The target is an anti-sigma factor antagonist from Clostridia, possibly a single domain of the full protein, and the binder is an antibody Fv.

Target sequence: MRLLHKKIGNTLVIRPEGELDMSVAEPFRQGVDQLLEQHPGCDLCLDLEAVSFIDSSGLGVILGRYKKLSATRLKMSICSPRPPVKRILELSGVMRIMPVYDSLEQLAQM

Starting Fv: VH: QVQLVQSGAEVKKPGSSVKVSCKASGYTITYYAIHWVRQAPGQGLEWIGYIWPELDLIEYNQKFKDKATITADESTNTAYMELSSLRSEDTAVYYCARLSIDNSYWGQGTLVTVSS VL: DIQMTQSPSTLSASVGDRVTITCSASSSGGLFHWYQQKPGKAPKLLIYTADNRASGVPARFSGSGSGTEFTLTISSLQPDDFATYYCHQWDISSHTFGQGTKVEVK

The predicted pose of the binder on its target:
């Protein structure tokens, strides 16, 4: 799975593409972990603009990275979810755990 | 192909315990919550709880918090549920399930009968 | 604790009837799903996130609703549809099923 990434301030922004489901969960997890190791001390934002759907395996990867970052006092957020994905994040309870921004610009103003 | 295969039916006496297994194939249980759901004869579905191994997270329905203990063994790709202090009201079919948002996978069910 | 109340508890219907089942939640939130269960079988997901059909589910099944009130509709009941139906609230911290609605032959 190819993960586009960039830094905005001290935040590593990672952009997955497609559906975040069982078929991609392990390569997605491994890719995020590798990028985090290459950028120690960075907060994480997952840019979901290119993500069309998320299932419980995708939520598990998101929550697993949240737990990992929280253990080292780093923050995690989500930005740019499309409406169907945002509905899942809101109603599943994920938005109680981490911030969800409408755009990368909103993240950068923090 | 995701499959959940449960251990066989059990007949138990009141006050005893039982441990039901749920072996997964076609995926690795580390990354998914595995749920337990019971159905007493002629009754509806009741959610017992889940284990989500990567998150180190176990959640219980409050009703079952002192009744059920959910565990997982990632090396055998198997989840377990132990029921303690069995009573006749615990007679039910017990399912393990993967309750994804757009799909669900269920074991075949395990009948636990509690009778004197 | 979320309470989920289905109405009706039992419904007698004929093939071809339009069937409507409702589910009321005690509080808003959660993803709402509908399951079908036939005797001796595990439940099967029909509708996820209130209004999306699961893979392989016939078009006669539809869901609607938001907040605390949700509806499952079968537009023209078929012989295969005599079963018990459950609503389900999906949340990362808790799950709740409704008490069920049995759809049986008139």
């Amino acid at each position: 799975m190819r993960l586009l990434h960039k830094k905005i301030g001290n935040t590593l922004v990672i952009r997955p593409e497609g559906e975040l489901d069982m078929s991609v969960a392990e390569p997605f997890r491994q890719g995020v972990d590798q990028l985090l190791e290459q950028h120690p001390g960075c907060d994480l934002c997952l840019d979901l603009e290119a993500v069309s759907f998320i299932d419980s395996s995708g939520l598990g990867v998101i929550l697993g990275r949240y737990k990992k970052l929280s253990a080292t006092r780093l923050k995690m957020s989500i930005c740019s979810p499309r409406p169907p994905v945002k509905r899942i994040l809101e109603l599943s309870g994920v938005m109680r755990i981490m911030p969800v921004y409408d755009s990368l610009e909103q993240l950068a103003q923090m | 192909q995701v499959q959940l295969v449960q251990s066989g039916a059990e007949v138990k006496k009141p006050g005893s315990s039982v441990k039901v297994s749920c072996k997964a194939s076609g995926y690795t249980i580390t990354y998914y919550a595995i749920h337990w759901v019971r159905q007493a004869p002629g009754q509806g579905l009741e959610w017992i709880g889940y284990i989500w191994p990567e998150l180190d997270l176990i959640e219980y329905n409050q009703k079952f918090k002192d009744k059920a203990t959910i565990t997982a063994d990632e090396s055998t790709n198997t989840a377990y549920m132990e029921l303690s202090s069995l009573r006749s009201e615990d007679t039910a079919v017990y399912y393990c399930a993967r309750l994804s948002i757009d799909n669900s996978y269920w074991g075949q069910g395990t009948l636990v009968t509690v009778s004197s | 604790d979320i309470q989920m109340t289905q109405s009706p508890s039992t419904l007698s219907a004929s093939v071809g009837d339009r069937v409507t089942i409702t589910c009321s939640a005690s509080s808003s939130g959660g993803l709402f799903h509908w399951y079908q269960q036939k005797p001796g079988k595990a439940p099967k997901l029909l509708i996820y996130t209130a209004d999306n059909r699961a893979s392989g589910v016939p078009a006669r099944f539809s869901g609607s609703g938001s907040g605390t009130e949700f509806t499952l509709t079968i537009s023209s009941l078929q012989p295969d549809d005599f079963a018990t139906y459950y609503c389900h609230q999906w949340d990362i911290s808790s799950h709740t099923f409704g008490q069920g609605t049995k759809v049986e032959v008139k």

The site was mostly helical. It took in the stretch from Ser56 to Lys67, a second from Arg87 to Ile97, and Ala25, Glu26 and Arg29, along with loop residues including Glu19, Asp21, Met22, Phe53 and Asp55. Numbering runs sequentially along each chain, with no antibody scheme. Binder residues are marked VH or VL, and unmarked residues belong to the target.

Every structure and outcome here came from computation, and none from a laboratory measurement. Each step was made on the current lead, initially the starting Fv, and compared with it.

Step 1, VH D102V, left predicted binding unchanged. VH Asp102, in CDR-H3, had rested against Phe53 with its negative charge close to Asp55. Valine kept the Phe53 contact and removed the like-charge pairing, so relieving that repulsion was apparently not enough to matter. The starting Fv remained the lead.

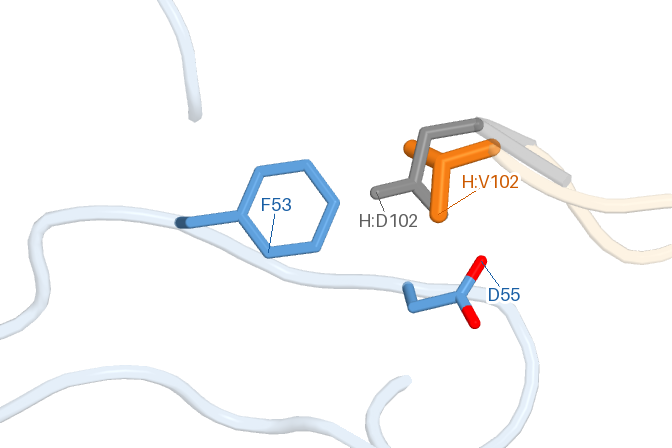
VH D102V beside Phe53 and Asp55, with the old side chain in gray, the new one in orange and target residues in blue. Dashes in these pictures mark polar contacts in a single prediction; some don't hold up in repeat predictions, and the text doesn't count them.

Step 2, VL G29Y, scored level with the lead and was not kept. VL Gly29, in CDR-L1, only grazed Leu91. Tyrosine brushed both Leu91 and Arg96 without settling against either, which suggested a position at the rim of the interface.

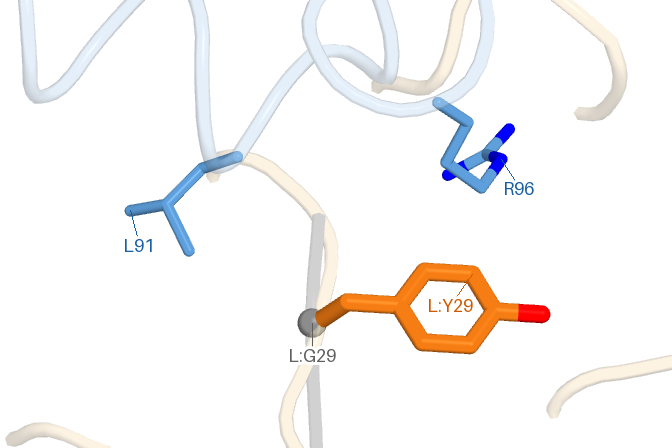
VL G29Y with Leu91 and Arg96.

In step 3, VL G29D + L31N, predicted binding was sharply reduced. VL Leu31 had nestled among Ile88, Leu91 and Ser92. Asparagine hydrogen-bonded to Ser92 and still met Leu91 but gave up Ile88, while VL Asp29 made no stable contact. The backbone hydrogen bond from VL Gly30 to Leu91 disappeared, as did the packing of VL Trp90 on Leu59 and Ser92. A polar group on a largely hydrophobic patch was a plausible cause, but the two mutations were not separated.

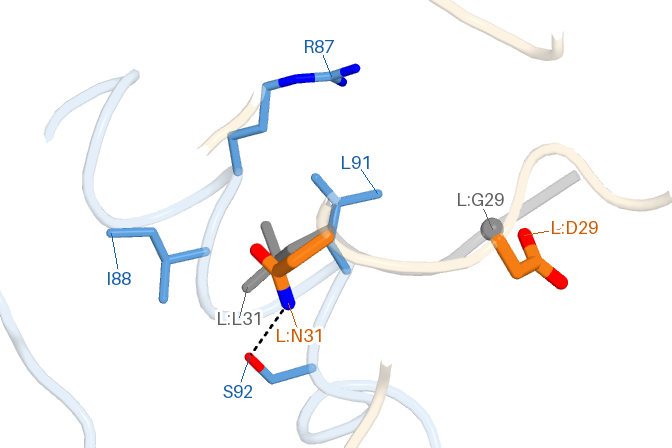
VL G29D + L31N with Arg87, Ile88, Leu91 and Ser92.

Step 4, VL I92E, scored far below the lead. VL Ile92, in CDR-L3, had lain against Ser92, Gly93 and Ile97 and formed a backbone hydrogen bond with Ser92. The variant could not be placed on the target with confidence, so its contacts were unknown. A charged carboxylate was probably a poor fit for a spot suited to a nonpolar side chain.

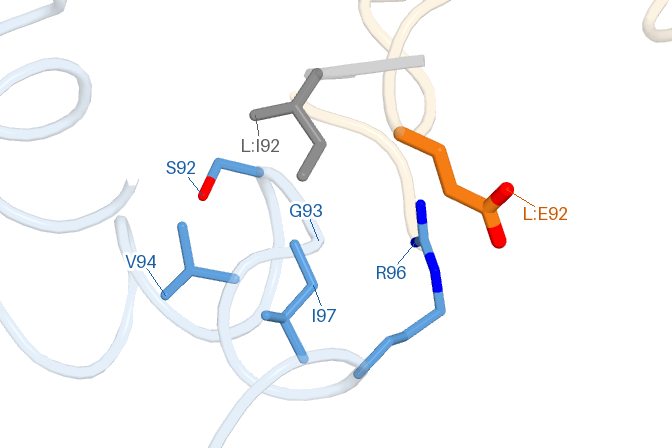
VL I92E, laid onto the earlier design's pose, with Ser92, Gly93, Val94, Arg96 and Ile97.

Step 5, VL G29W, greatly reduced predicted binding. Where glycine had skimmed Leu91, tryptophan leaned on Arg96, and elsewhere VH Glu54 lost its salt bridge to Arg29. The indole may have shifted the pose, but tyrosine had been tolerated here, and the contacts did not account for so large a drop.

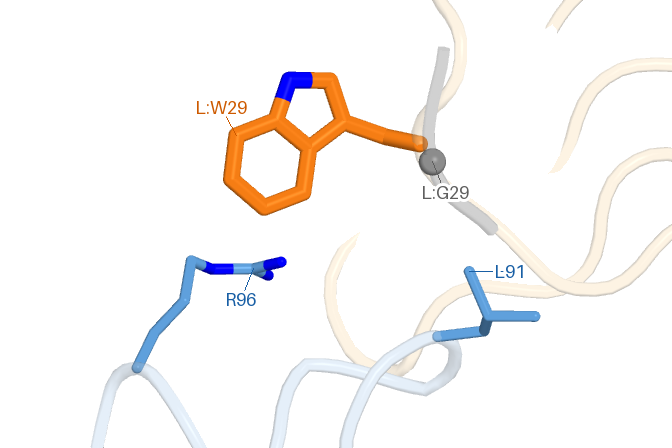
VL G29W with Leu91 and Arg96.

With step 6, VH W52Q, the design fell far below the lead. VH Trp52, in CDR-H2, had covered Gly60, and the glutamine variant gave no reliable model of the complex. Glycine in a helix leaves a flat, exposed patch that a broad ring can lie on, and a flexible polar side chain probably could not do the same.

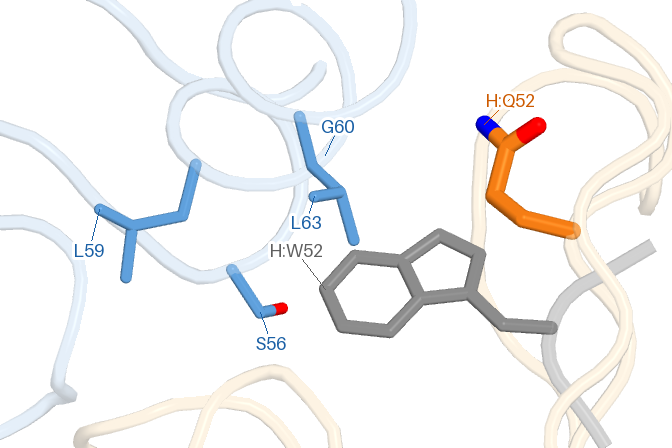
VH W52Q with Ser56, Leu59, Gly60 and Leu63.

Step 7, VH I101L, reduced predicted binding. Leucine met Asp55 and Leu59 just as isoleucine had at this CDR-H3 position. VL Ser93 gained a hydrogen bond to Arg96, while VL Asp51 lost its salt bridge to Arg87. The different branching may have nudged the Fv, though the local contacts offered no explanation.

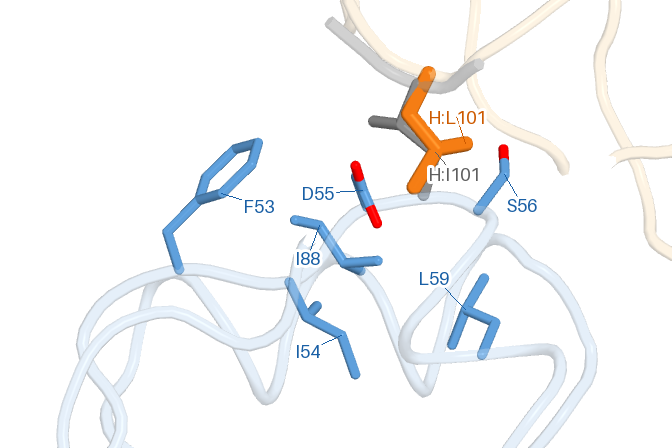
VH I101L with Phe53, Asp55, Leu59 and Ile88.

Step 8, VL L31Y, scored below the lead. Tyrosine kept leucine's contacts with Leu91 and Ser92 and added hydrogen bonds to Ser92 and the Ile88 backbone. However, the packing on Ile88 went, along with the hydrogen bonds from VL Gly30 to Leu91 and VL Thr49 to Arg87. As in step 3, new polar bonds did not seem to make up for leucine's fit.

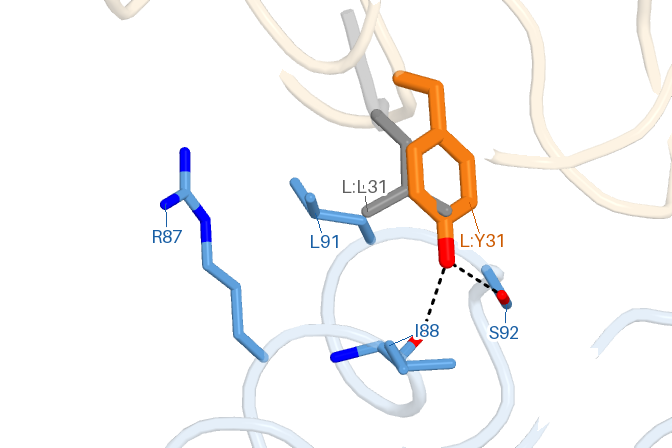
VL L31Y with Arg87, Ile88, Leu91 and Ser92.

After step 9, VL G29S, predicted binding was unchanged. Serine, like glycine, made only glancing contact with Leu91, and nothing else was gained or lost. The starting Fv stayed in the lead.

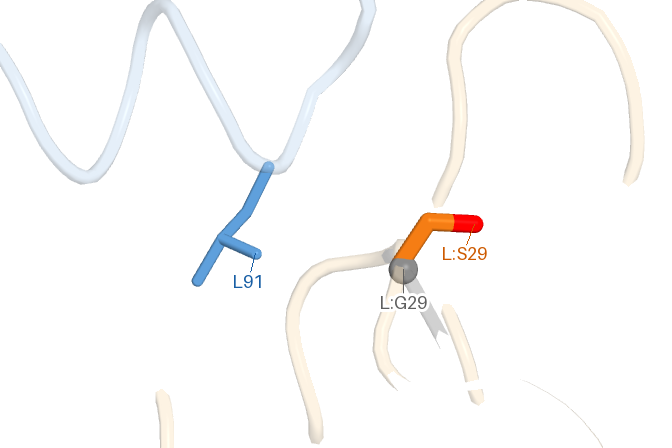
VL G29S with Leu91.

Step 10, VH D102R, improved predicted binding. Arginine kept the Phe53 contact, ended the like-charge pairing with Asp55 and formed salt bridges with Glu19 and Asp21. Contacts around Met22 rearranged, and the bridge from VH Glu54 to Arg29 was lost. Since valine had removed the negative charge to no effect, the gain probably came from a long, positive side chain reaching the acidic loop. This variant became the current lead.

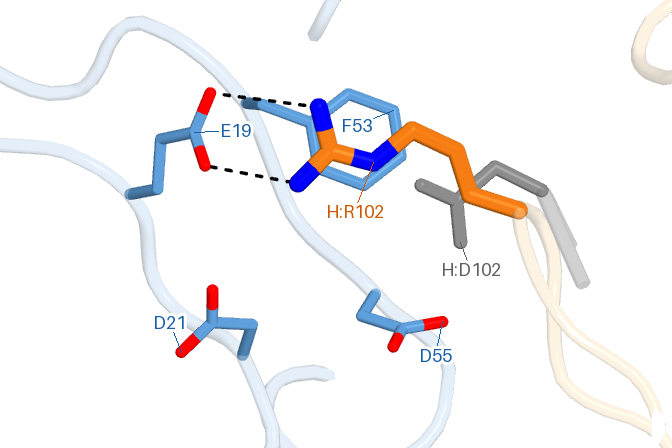
VH D102R with Glu19, Asp21, Phe53 and Asp55.

Step 11, VH S100D, scored above that lead and replaced it. VH Ser100, in CDR-H3, had been hydrogen-bonded to Asp55. Aspartate bonded to Ser56 instead, despite bringing a like charge near Asp55. VH Tyr31 gained packing on Glu26, VH Tyr32 on Met22 and VL Trp90 on Ser56, while a few other contacts lapsed. Ser56 lies at the start of a helix, where a carboxylate is often well accommodated, and this may have outweighed the repulsion.

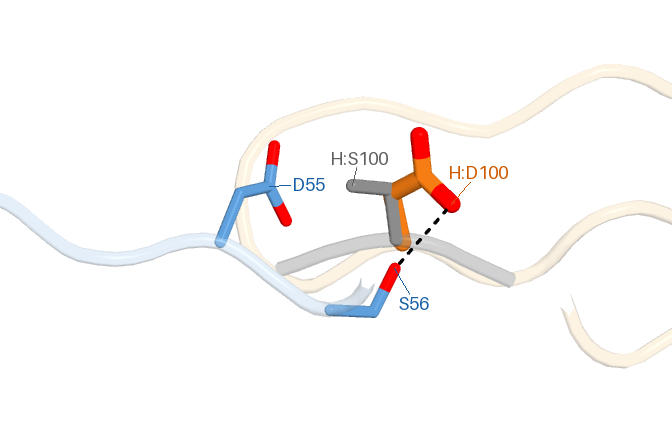
VH S100D with Asp55 and Ser56.

For step 12, VH W52Y + VL G29N, predicted binding was reduced. Tyrosine hardly reached Gly60, which tryptophan had covered, while asparagine grazed Leu91 much as glycine had. The VL Asp51 bridge to Arg87 and the packing on Glu26 and Met22 by VH Tyr31 and VH Tyr32 were lost. The smaller ring was the likelier cause in light of step 6, but neither mutation was tested alone.

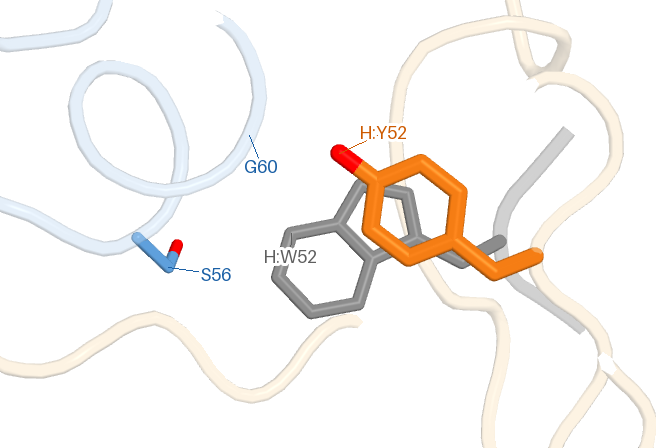
VH W52Y with Ser56 and Gly60.

Step 13, VH L55F + D100E, scored below the lead. In CDR-H2, phenylalanine lay against Leu63 and Lys67 but lacked the backbone hydrogen bond that VH Leu55 had made to Lys67. VH Glu100 kept the bond to Ser56, added one to the Ser57 backbone and pressed against the like-charged Asp55. The bridge to Arg87 was again lost. Either larger side chain could have been responsible.

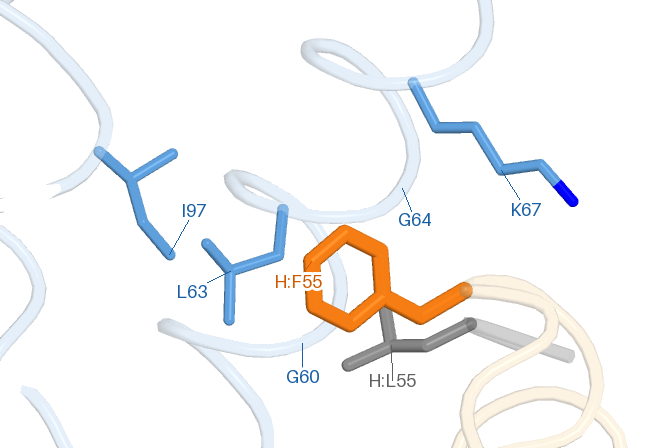
VH L55F with Gly60, Leu63, Gly64 and Lys67.

Step 14, VL G30S + D91I, reduced predicted binding. VL Ser30 lacked glycine's backbone hydrogen bond with Leu91. In CDR-L3, VL Ile91 traded a salt bridge with Arg96 for faint contact with Leu91 and Ser92. Neighbouring VL Ile92 came off Gly93 and Ile97, and VH Leu55 lost its bond to Lys67. Each mutation removed a specific interaction, so the cost could not be assigned to one.

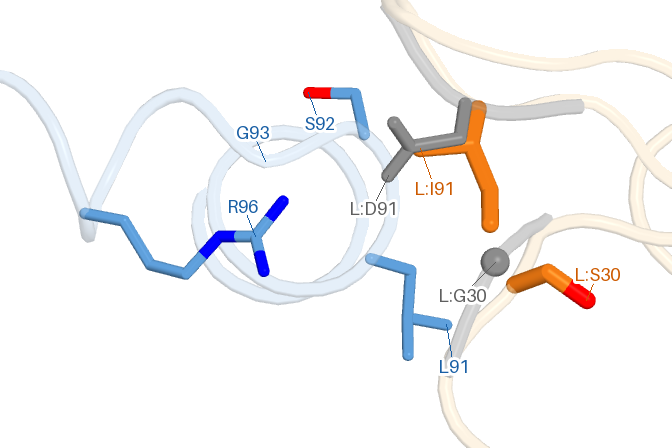
VL G30S + D91I with Leu91, Ser92, Gly93 and Arg96.

Step 15, VH L55H, came in below the lead. Histidine only skimmed Gly60, Gly64 and Lys67, losing both leucine's packing on Leu63 and its backbone bond to Lys67. Added contacts from VH Trp52 and VH Glu54 did not compensate. Both rings tried here lost that bond, suggesting that leucine's shape fitted this helix face better.

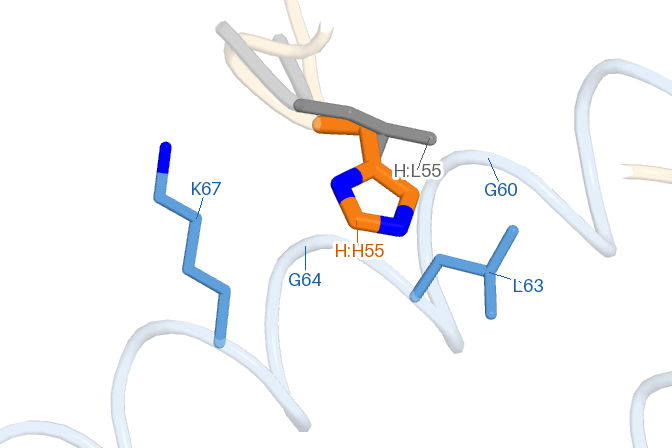
VH L55H with Gly60, Leu63, Gly64 and Lys67.

Step 16, VL S93N, left predicted binding unchanged and was not adopted. In the current lead, VL Ser93 of CDR-L3 was hydrogen-bonded to Arg96, and asparagine made the same interaction. Either small polar side chain seemed to serve.

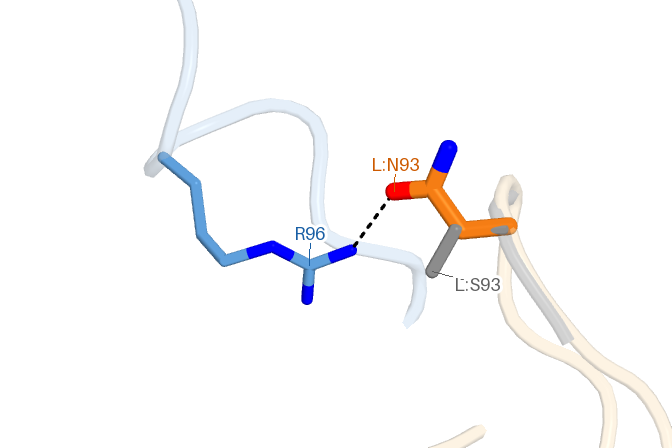
VL S93N with Arg96.

Step 17, VH Y32F, scored about the same as the lead, which stayed in place. VH Tyr32, in CDR-H1, had rested on Met22 and Ser57 and hydrogen-bonded to Ser57 and the Met22 backbone. Phenylalanine kept the packing without those bonds, so the hydroxyl appeared to contribute little.

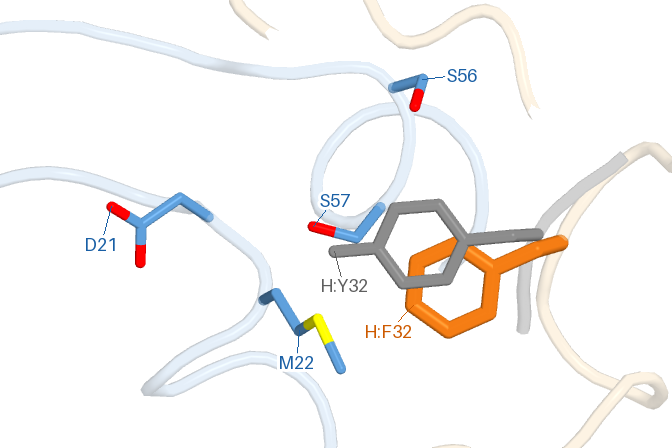
VH Y32F with Asp21, Met22, Ser56 and Ser57.

In step 18, VH Y32D + VL S93N, predicted binding improved. VH Asp32 gave up tyrosine's contacts with Met22 and Ser57 to sit against Ser56 and hydrogen-bond to it. VH Arg98 now lay on Met22, formed a salt bridge with Asp55 and bonded to Ser57, perhaps using room the ring had vacated. VL Asn93 kept the bond to Arg96. Because VL S93N alone had been neutral on the same lead, VH Y32D was the probable source of the gain. Both mutations were kept.

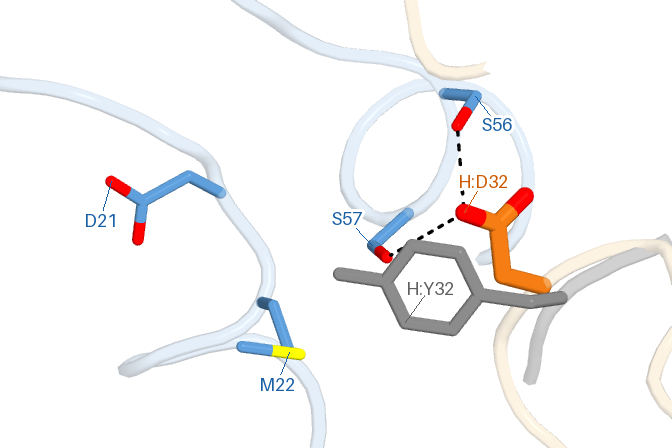
VH Y32D with Asp21, Met22, Ser56 and Ser57.

The best design overall carried VH Y32D + S100D + D102R and VL S93N. It scored far above the starting Fv, and its interface was predicted with confidence.

Final Fv: VH: QVQLVQSGAEVKKPGSSVKVSCKASGYTITYDAIHWVRQAPGQGLEWIGYIWPELDLIEYNQKFKDKATITADESTNTAYMELSSLRSEDTAVYYCARLDIRNSYWGQGTLVTVSS VL: DIQMTQSPSTLSASVGDRVTITCSASSSGGLFHWYQQKPGKAPKLLIYTADNRASGVPARFSGSGSGTEFTLTISSLQPDDFATYYCHQWDINSHTFGQGTKVEVK

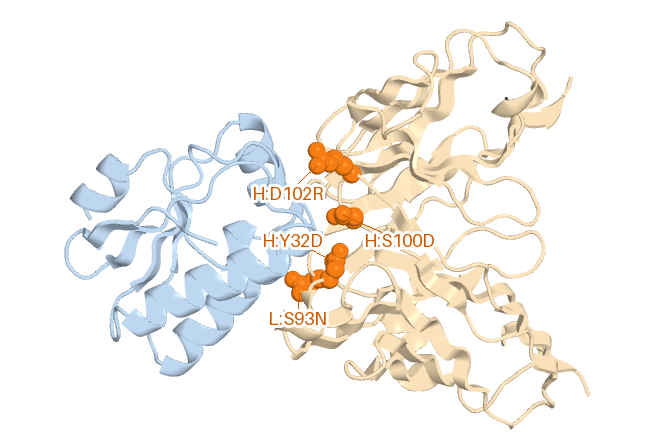
The whole final complex, with the target in pale blue, the binder in pale orange and side chains that differ from the start as orange spheres.

Against this target, the predictions favored tuning the polar contacts around Glu19, Asp55 and Ser56 while preserving the nonpolar fit along the helices. They preferred arginine at VH 102, reaching Glu19, and aspartates at VH 32 and VH 100, hydrogen-bonded to Ser56, with VH Arg98 pairing with Asp55. The nonpolar fit rested on a broad aromatic ring, VH Trp52, over Gly60 and on branched aliphatic side chains: VH Leu55 on Leu63, VH Ile101 by Phe53 and Ile88, VL Leu31 on Ile88 and Leu91, and VL Ile92 by Gly93 and Ile97.

The best model also retained the VL Gly30 backbone bond to Leu91 and met the target's basic residues with acids: VH Glu54 at Arg29 and Arg65, VH Asp56 at Lys67, VL Asp51 at Arg87 and VL Asp91 at Arg96. These were not tested singly. VL 93 accepted serine or asparagine, and VL 29 accepted glycine, serine or tyrosine. The predictions argued against tryptophan at VL 29, polar or charged replacements at the nonpolar positions, smaller side chains at VH 52, rings at VH 55 or VL 31, and even the swap of isoleucine for leucine at VH 101.